The target is the NDUFA2/B8 subunit of NADH:ubiquinone oxidoreductase from Moesziomyces, or possibly one domain of it.

Target sequence: MSANALTRAFPKALKEVRLHLCQTGQASAGARKFLESNYKPIKQSNPDVPFLVREASGTPARAFARFERGVEKRVELDGLSSADVEKKIGELLSSSA

Starting nanobody, numbered straight along the chain like the target: QVQLVESGGGLVQPGGSLRLSCVASGFLDSYDFMNWFRQAPGKEREFVAGVLWFLGFTYYADSVKGRFTVSRDDAKNTVYLQMNSLKPEDTGVYYCKRDSDDPAGNLWGQGTQVTVSS

Here is the predicted structure of the unmutated complex.
Amino acid sequence: MSANALTRAFPKALKEVRLHLCQTGQASAGARKFLESNYKPIKQSNPDVPFLVREASGTPARAFARFERGVEKRVELDGLSSADVEKKIGELLSSSA
Amino acid sequence: QVQLVESGGGLVQPGGSLRLSCVASGFLDSYDFMNWFRQAPGKEREFVAGVLWFLGFTYYADSVKGRFTVSRDDAKNTVYLQMNSLKPEDTGVYYCKRDSDDPAGNLWGQGTQVTVSS
Repeated sequence: MSANALTRAFPKALKEVRLHLCQTGQASAGARKFLESNYKPIKQSNPDVPFLVREASGTPARAFARFERGVEKRVELDGLSSADVEKKIGELLSSSA
Repeated sequence: QVQLVESGGGLVQPGGSLRLSCVASGFLDSYDFMNWFRQAPGKEREFVAGVLWFLGFTYYADSVKGRFTVSRDDAKNTVYLQMNSLKPEDTGVYYCKRDSDDPAGNLWGQGTQVTVSS
């Protein structure tokens, strides 16, 4: 597994990333911890790719990647540990359109 | 037209302080990350600090931790970067960047020059 997927230049086809998570819910705790730990290295390596967060109280945590030509992919994050969130998002962000 | 305008740069001696402002032309959404980057001549642009009010997170490059503080004033649509204990290595053009799902709002500011020299 690539230990540095989050710290590398993303594929040029990747246009934005969105995270949906709950500010307080236990099922989003891993996603919140992931964001707290990893946003900085992501922006250090990919300053131009928007990385967005939205409140999703009452809905499962998810991440979405939008690629060129309108292609969108998602992963489910709800209930995952921060380590598992990191793995899922790393796979998502390393995808090609 | 949406714009980000940085200000507050200038010439300062080592050990001095400056406060940079980044004013957005629209309401700053609690979802938006606002980031400060800097670029020294001949070097790549580097992340300095960022803020996400939604979760109360702030982020700092290791080289500025303990010296720089990012904050927000919602009433003024402004994000600040307070820079203390400035060093010559902090010299560069400082840019703010707003991450937005609206392409018109996903912009870099024009930059403000900070020079730390005796």

Every structure and every binding outcome described here is a computer prediction; nothing has been measured in the lab.

Is the starting nanobody's interaction with the target likely to be reinforced by D101→W? Yes, it is predicted to be reinforced, so W101 is carried forward into the current lead. Position 101 sits in CDR3. The original aspartate forms a salt bridge with the target's R54. The tryptophan gives up that charge pairing and instead packs across the target's R18, L52, V53 and R54. A likely reason is that a broad aromatic surface gets more from this patch than a single charge does, although some neighboring contacts shift too: the binder's F33 loses its packing on the target's L35 and Y39.

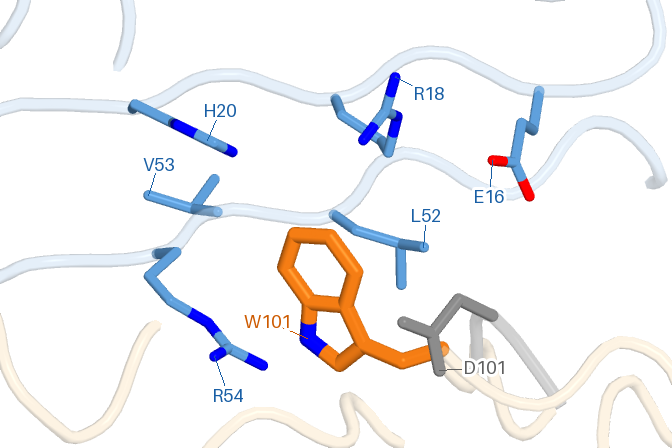
Close-up of D101→W, with the old side chain gray, the new one orange and the target's E16, R18, L52, V53 and R54 among the residues in blue. These views use one predicted model apiece and draw its polar contacts as dashes; only those that persist from model to model count as bonds in the text.

True or false: relative to the current lead, D99→E would favor binding to the target. False; it is predicted to disfavor binding, and by a large margin, so D99 stays. This CDR3 aspartate does three jobs: it forms a salt bridge with the target's K43, packs on P50, and makes a hydrogen bond to the backbone of F51. Glutamate keeps the salt bridge and gains a hydrogen bond to Y39, but loses both the P50 packing and the bond to F51. The charge is the same, so the extra length of the side chain is the probable problem.

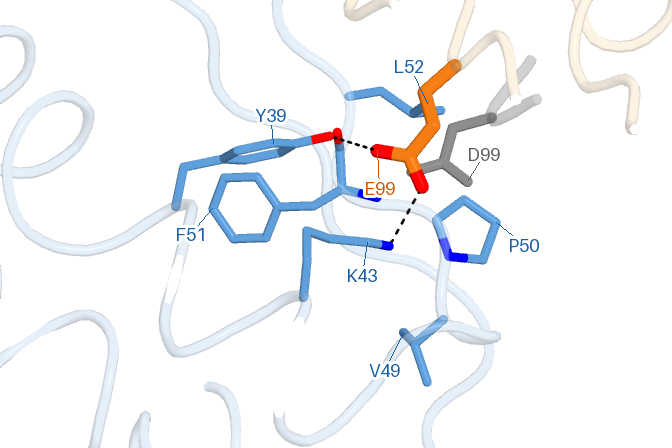
Close-up of D99→E beside the target's Y39, K43, P50 and F51.

Is the double mutant F33→P plus F54→G predicted to be the better binder here? Yes, it is predicted better than the current lead, and both mutations are carried forward. F33, in CDR1, packs on the target's L52 and V53; the proline that replaces it only grazes Y39, F51 and L52. F54, in CDR2, packs on V53 and makes a backbone hydrogen bond to Q23; the glycine has just light contact with Q23 and E55. On paper the interface loses contacts, so the contacts don't explain the gain. Nor can the credit be divided, since the two mutations arrive together.

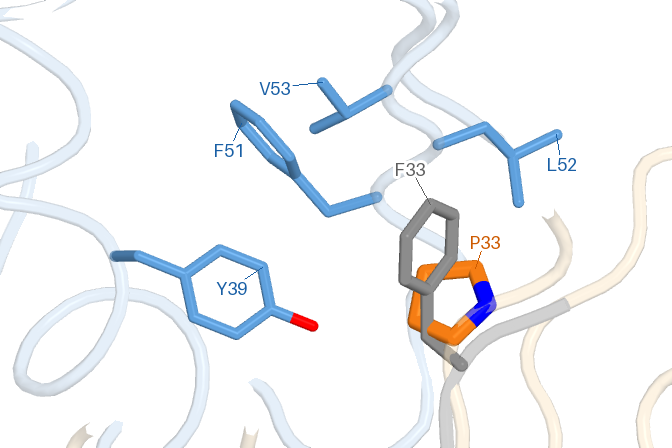
Close-up of F33→P beside the target's Y39, F51, L52 and V53.

How does the D99→E, S100→G double mutant stack up against the current lead on binding? Roughly level, by prediction, so neither mutation is adopted. Both positions are in CDR3. This time the glutamate keeps the salt bridge with K43 and also the hydrogen bond to the backbone of F51, losing only the packing on P50. Residue 100 touches the target lightly before and after. Keeping the F51 bond may be why glutamate is tolerated here. Whether the neighboring glycine makes that possible, or the mutations adopted since glutamate was first tried, can't be told from this mutant.

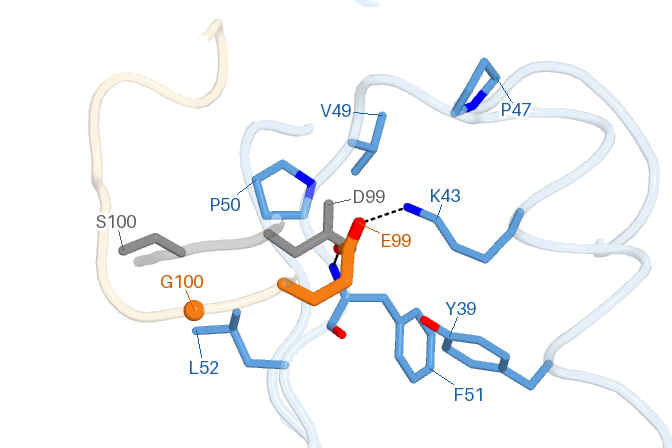
Close-up of D99→E with S100→G beside the target's K43, P50, F51 and L52.

Does P33→L render the current lead less effective at binding the target? Yes, much less effective, according to the prediction, and P33 stays. The proline in CDR1 makes only glancing contact with the target's Y39, F51 and L52. The leucine packs on Y39, K40 and K43, which sounds like an improvement, but it does so in a different pose, with the nanobody sitting elsewhere on the target. The new contacts therefore aren't additions to the old interface. One inference is that a larger, flexible side chain doesn't fit this spot in the original arrangement.

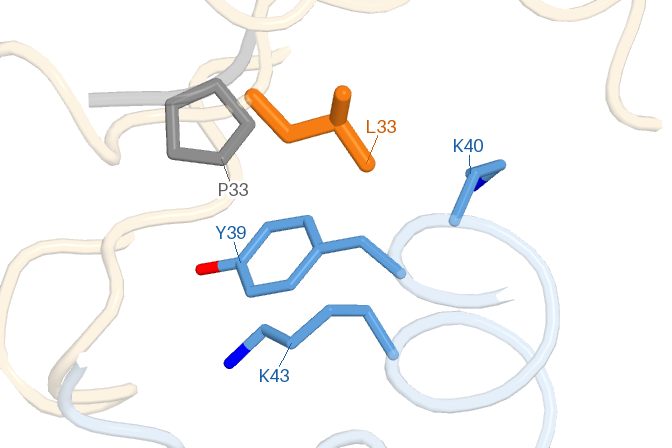
Close-up of P33→L, the old binder laid onto the new pose, with the target's Y39, K40 and K43.

Is the interaction with the target likely to be reinforced by W101→S? Yes, likely reinforced, in the model's view, and S101 replaces W101 in the current lead. By this stage the CDR3 tryptophan packs only on the target's L52, having lost its hold on R54 when positions 33 and 54 changed. Serine does no real packing at all, with just light contact to E16, L52 and R66. Since two of those three neighbors are charged, a small polar residue may simply be more at ease here than a large, greasy one. The binder's R45 also gains a backbone hydrogen bond to Q44.

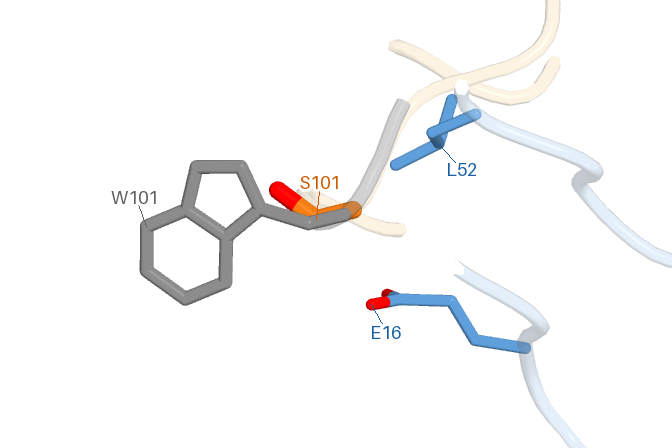
Close-up of W101→S beside the target's E16 and L52.

True or false: relative to the current lead, P33→F would favor binding to the target. False; it is predicted to disfavor binding strongly, and P33 stays. This mutation restores the starting residue in CDR1, now with G54 and S101 in place. The phenylalanine does pack, on the target's Y39 and V53, where the proline only brushes past. Around it, though, the binder's D32 loses its salt bridge with R54 and the binder's L52 loses its packing on L35. The bulk of the ring may be what disturbs these neighbors. Because this mutant changes position 33 alone, it shows that proline itself is preferred in this background.

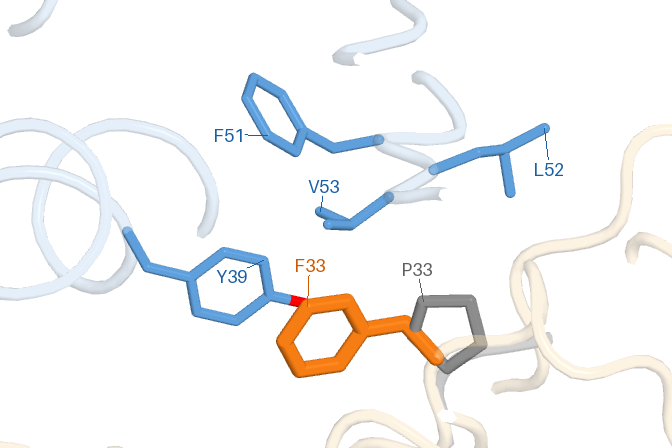
Close-up of P33→F beside the target's Y39, F51, L52 and V53.

Is the D99→W mutant predicted to be the better binder here? No, it is predicted far worse than the current lead, and the aspartate is kept. Tryptophan finds plenty to lean on, packing on the target's K43, P47, D48 and P50. What disappears is the salt bridge with K43 and the hydrogen bond to the backbone of F51. The natural inference is that extra surface can't stand in for the missing negative charge beside a lysine.

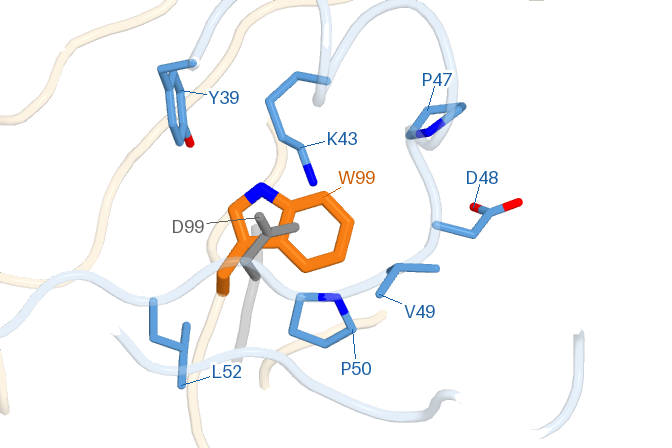
Close-up of D99→W beside the target's K43, P47, D48 and P50.

How does the S100→G, G105→A double mutant stack up against the current lead on binding? Roughly level, by prediction, so the lead is unchanged. Both residues lie in CDR3. S100 has only light contact with E16, P50 and L52, and the glycine keeps the last two; residue 105 has no steady contact with the target in either form. With so little at stake at either position, a neutral result is unsurprising. Some framework contacts also drop out, including the backbone hydrogen bonds from the binder's R45 and F47 to Q44, with no predicted penalty overall.

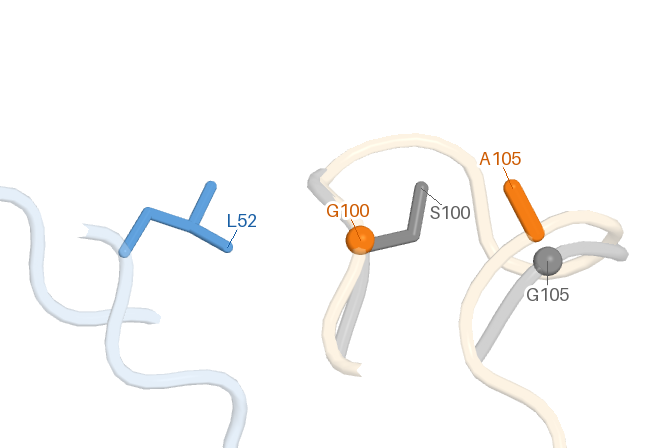
Close-up of S100→G with G105→A beside the target's L52.

Does K97→W render the binder less effective at binding the target? Yes, it is predicted to be less effective than the current lead, so K97 stays. This lysine, at the start of CDR3, lies lightly against the target's P47 and D48. Tryptophan touches the same two residues and K43 as well, yet still without firm packing. One plausible reason for the loss is charge: a lysine suits the neighborhood of an acidic D48, and tryptophan has no positive charge to offer.

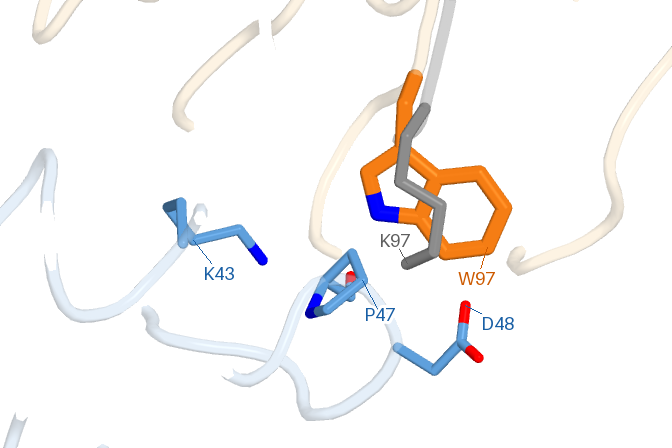
Close-up of K97→W beside the target's K43, P47 and D48.

Is the interaction with the target likely to be reinforced by L52→V on the nanobody? No, it is likely undermined, the prediction says, and the current lead keeps its leucine. The binder's L52, in CDR2, packs on the target's L35, Y39 and V53. Valine still reaches Y39 and V53 but no longer packs on L35. Both side chains are hydrophobic, so the smaller size of valine is the likely cause.

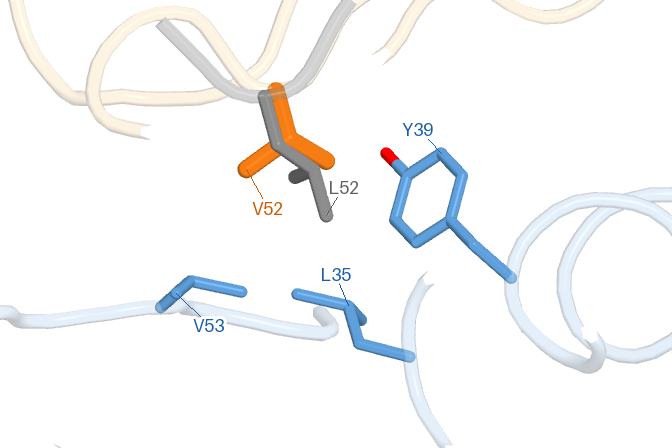
Close-up of the binder's L52→V beside the target's L35, Y39 and V53.

True or false: relative to the current lead, G105→A would favor binding to the target. False; binding is predicted to be essentially unaffected, and G105 stays. This CDR3 residue has no steady contact with the target as glycine, and none as alanine. The added methyl group has nothing on the target to meet. A salt bridge between the binder's D29 and the target's R54 does appear in this model, but it brings no predicted advantage.

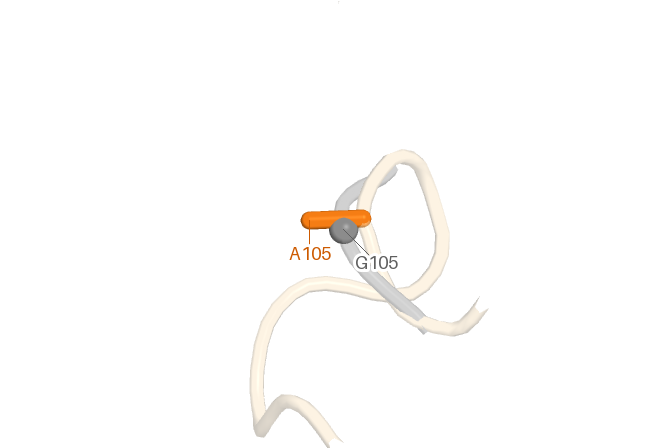
Close-up of G105→A, where no target residue is close enough to be drawn.

Is the F57→L mutant predicted to be the better binder here? No, it is predicted comparable to the current lead, and F57 is kept. The phenylalanine, in CDR2, packs on the target's R32, L35 and E36, all on one helix. Leucine holds on to E36 alone. Losing two packing partners without a predicted cost suggests that the aromatic ring contributes little that a smaller hydrophobic side chain can't replace.

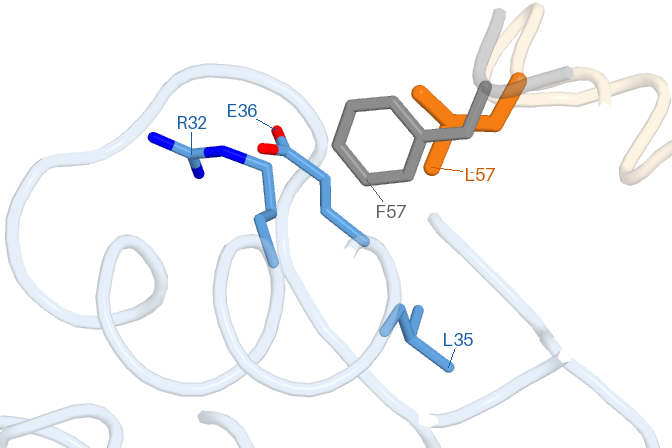
Close-up of F57→L beside the target's R32, L35 and E36.

How does the F57→Y mutant stack up against the current lead on binding? Roughly level again, by prediction, so F57 remains. Tyrosine keeps all the packing on the target's R32, L35 and E36, and its hydroxyl allows an added hydrogen bond to E36. That extra bond doesn't translate into a predicted gain, and the contacts don't say why.

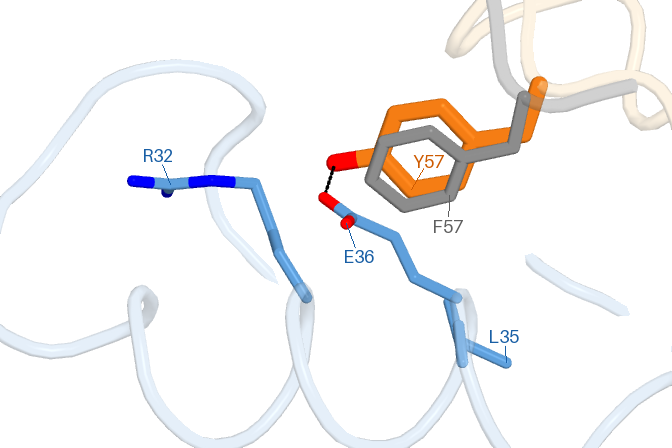
Close-up of F57→Y beside the target's R32, L35 and E36.

Does D99→T render the binder less effective at binding the target? Yes, far less effective than the current lead, as predicted, and D99 stays. Here the model can't settle on a reliable placement for the nanobody, so there are no new contacts to interpret. What can be said is that threonine is uncharged and so can't supply the salt bridge that the CDR3 aspartate makes with the target's K43.

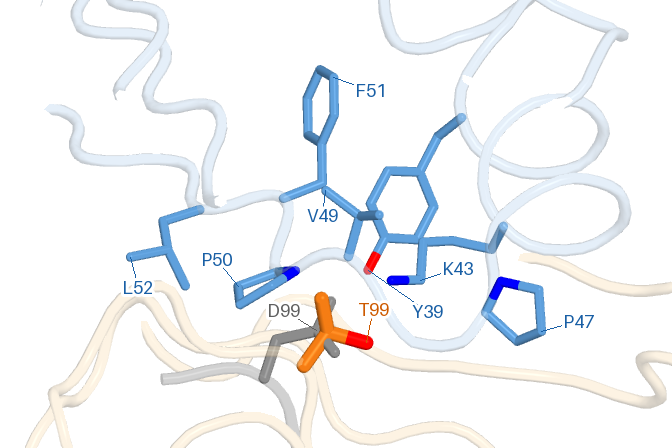
Close-up of D99→T, laid onto the earlier design's pose, with the target's K43, P50 and F51.

Is the interaction with the target likely to be reinforced by L52→V together with G54→Y? No, likely undermined, by the model's estimate, and the current lead keeps both CDR2 residues. As before, valine at position 52 loses the packing on the target's L35. Tyrosine at 54 packs on R54 and E55, and its backbone hydrogen bond moves from E55 to Q23. Those additions don't rescue the mutant. The shorter valine is a reasonable suspect, since it was predicted worse on its own, but the tyrosine's share stays unknown.

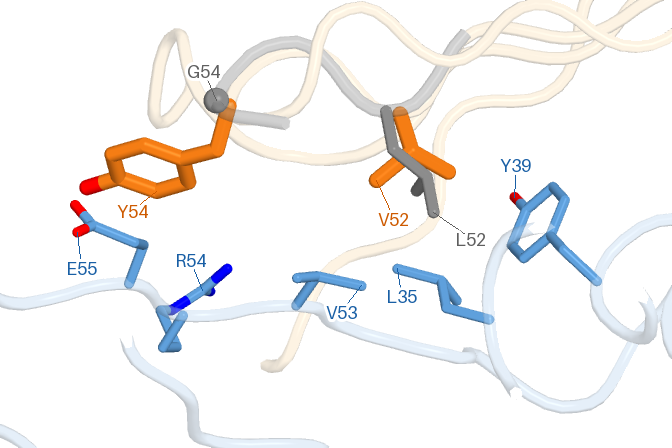
Close-up of L52→V with G54→Y beside the target's L35, Y39, V53, R54 and E55.

True or false: relative to the current lead, D99→S would favor binding to the target. False; it is predicted to disfavor binding by a wide margin, so the aspartate stays. Serine still packs on the target's P50, but the salt bridge with K43 and the hydrogen bond to the backbone of F51 are both gone. Serine is small and polar like aspartate but carries no charge, which points to the charge as the feature most missed.

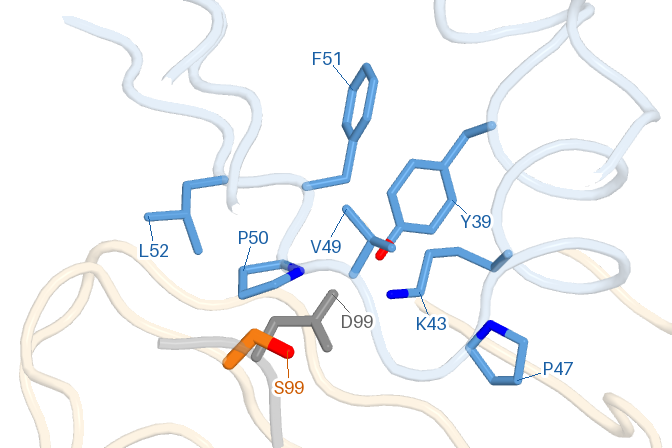
Close-up of D99→S beside the target's K43, P50 and F51.

The overall best is therefore the starting nanobody with F33→P, F54→G and D101→S, and it is predicted to bind far better than the start.

Final sequence: QVQLVESGGGLVQPGGSLRLSCVASGFLDSYDPMNWFRQAPGKEREFVAGVLWGLGFTYYADSVKGRFTVSRDDAKNTVYLQMNSLKPEDTGVYYCKRDSSDPAGNLWGQGTQVTVSS

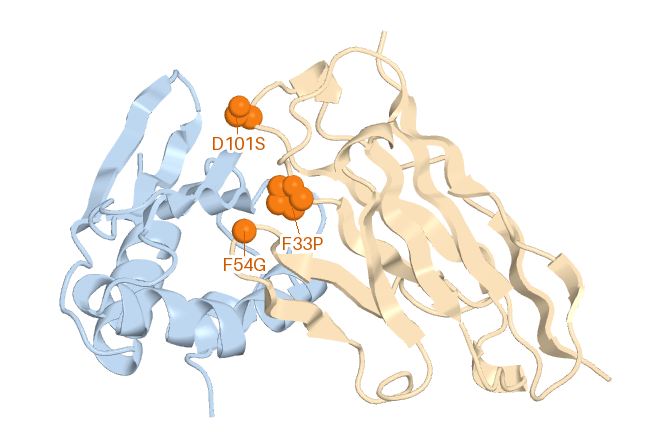
The whole final complex, target pale blue and binder pale orange, with the side chains that differ from the start shown as orange spheres.

What does this target want from a binder? Above all, the predictions favor an aspartate at position 99, placed to pair with K43 and to hydrogen-bond to the backbone of F51. Tryptophan, threonine and serine are all predicted far worse there. Glutamate is too when tried alone, and only draws level in a later background alongside S100→G.

In CDR2, position 52 favors a leucine, long enough to pack on L35 as well as Y39 and V53. Position 57 is forgiving: phenylalanine, leucine and tyrosine come out level. In CDR1, position 33 favors a compact proline over phenylalanine or leucine, even though both of those pack more. Glycine at 54 belongs to the best design, but its own contribution is never isolated.

Toward the end of CDR3, position 101 favors a small polar serine over tryptophan, which in turn beats the original aspartate despite its salt bridge with R54. At 97, lysine is favored over tryptophan near D48. Position 105 accepts glycine or alanine, as it meets nothing on the target.

The rest of the modelled interface is untested but worth preserving: Y59 against the helix at L35, E36, Y39 and K40, D62 paired with K40, and W108 against P47 and D48. The thing to avoid, on these predictions, is trading a well-placed charge or a compact residue for sheer bulk: a longer list of contacts is often not a better binder.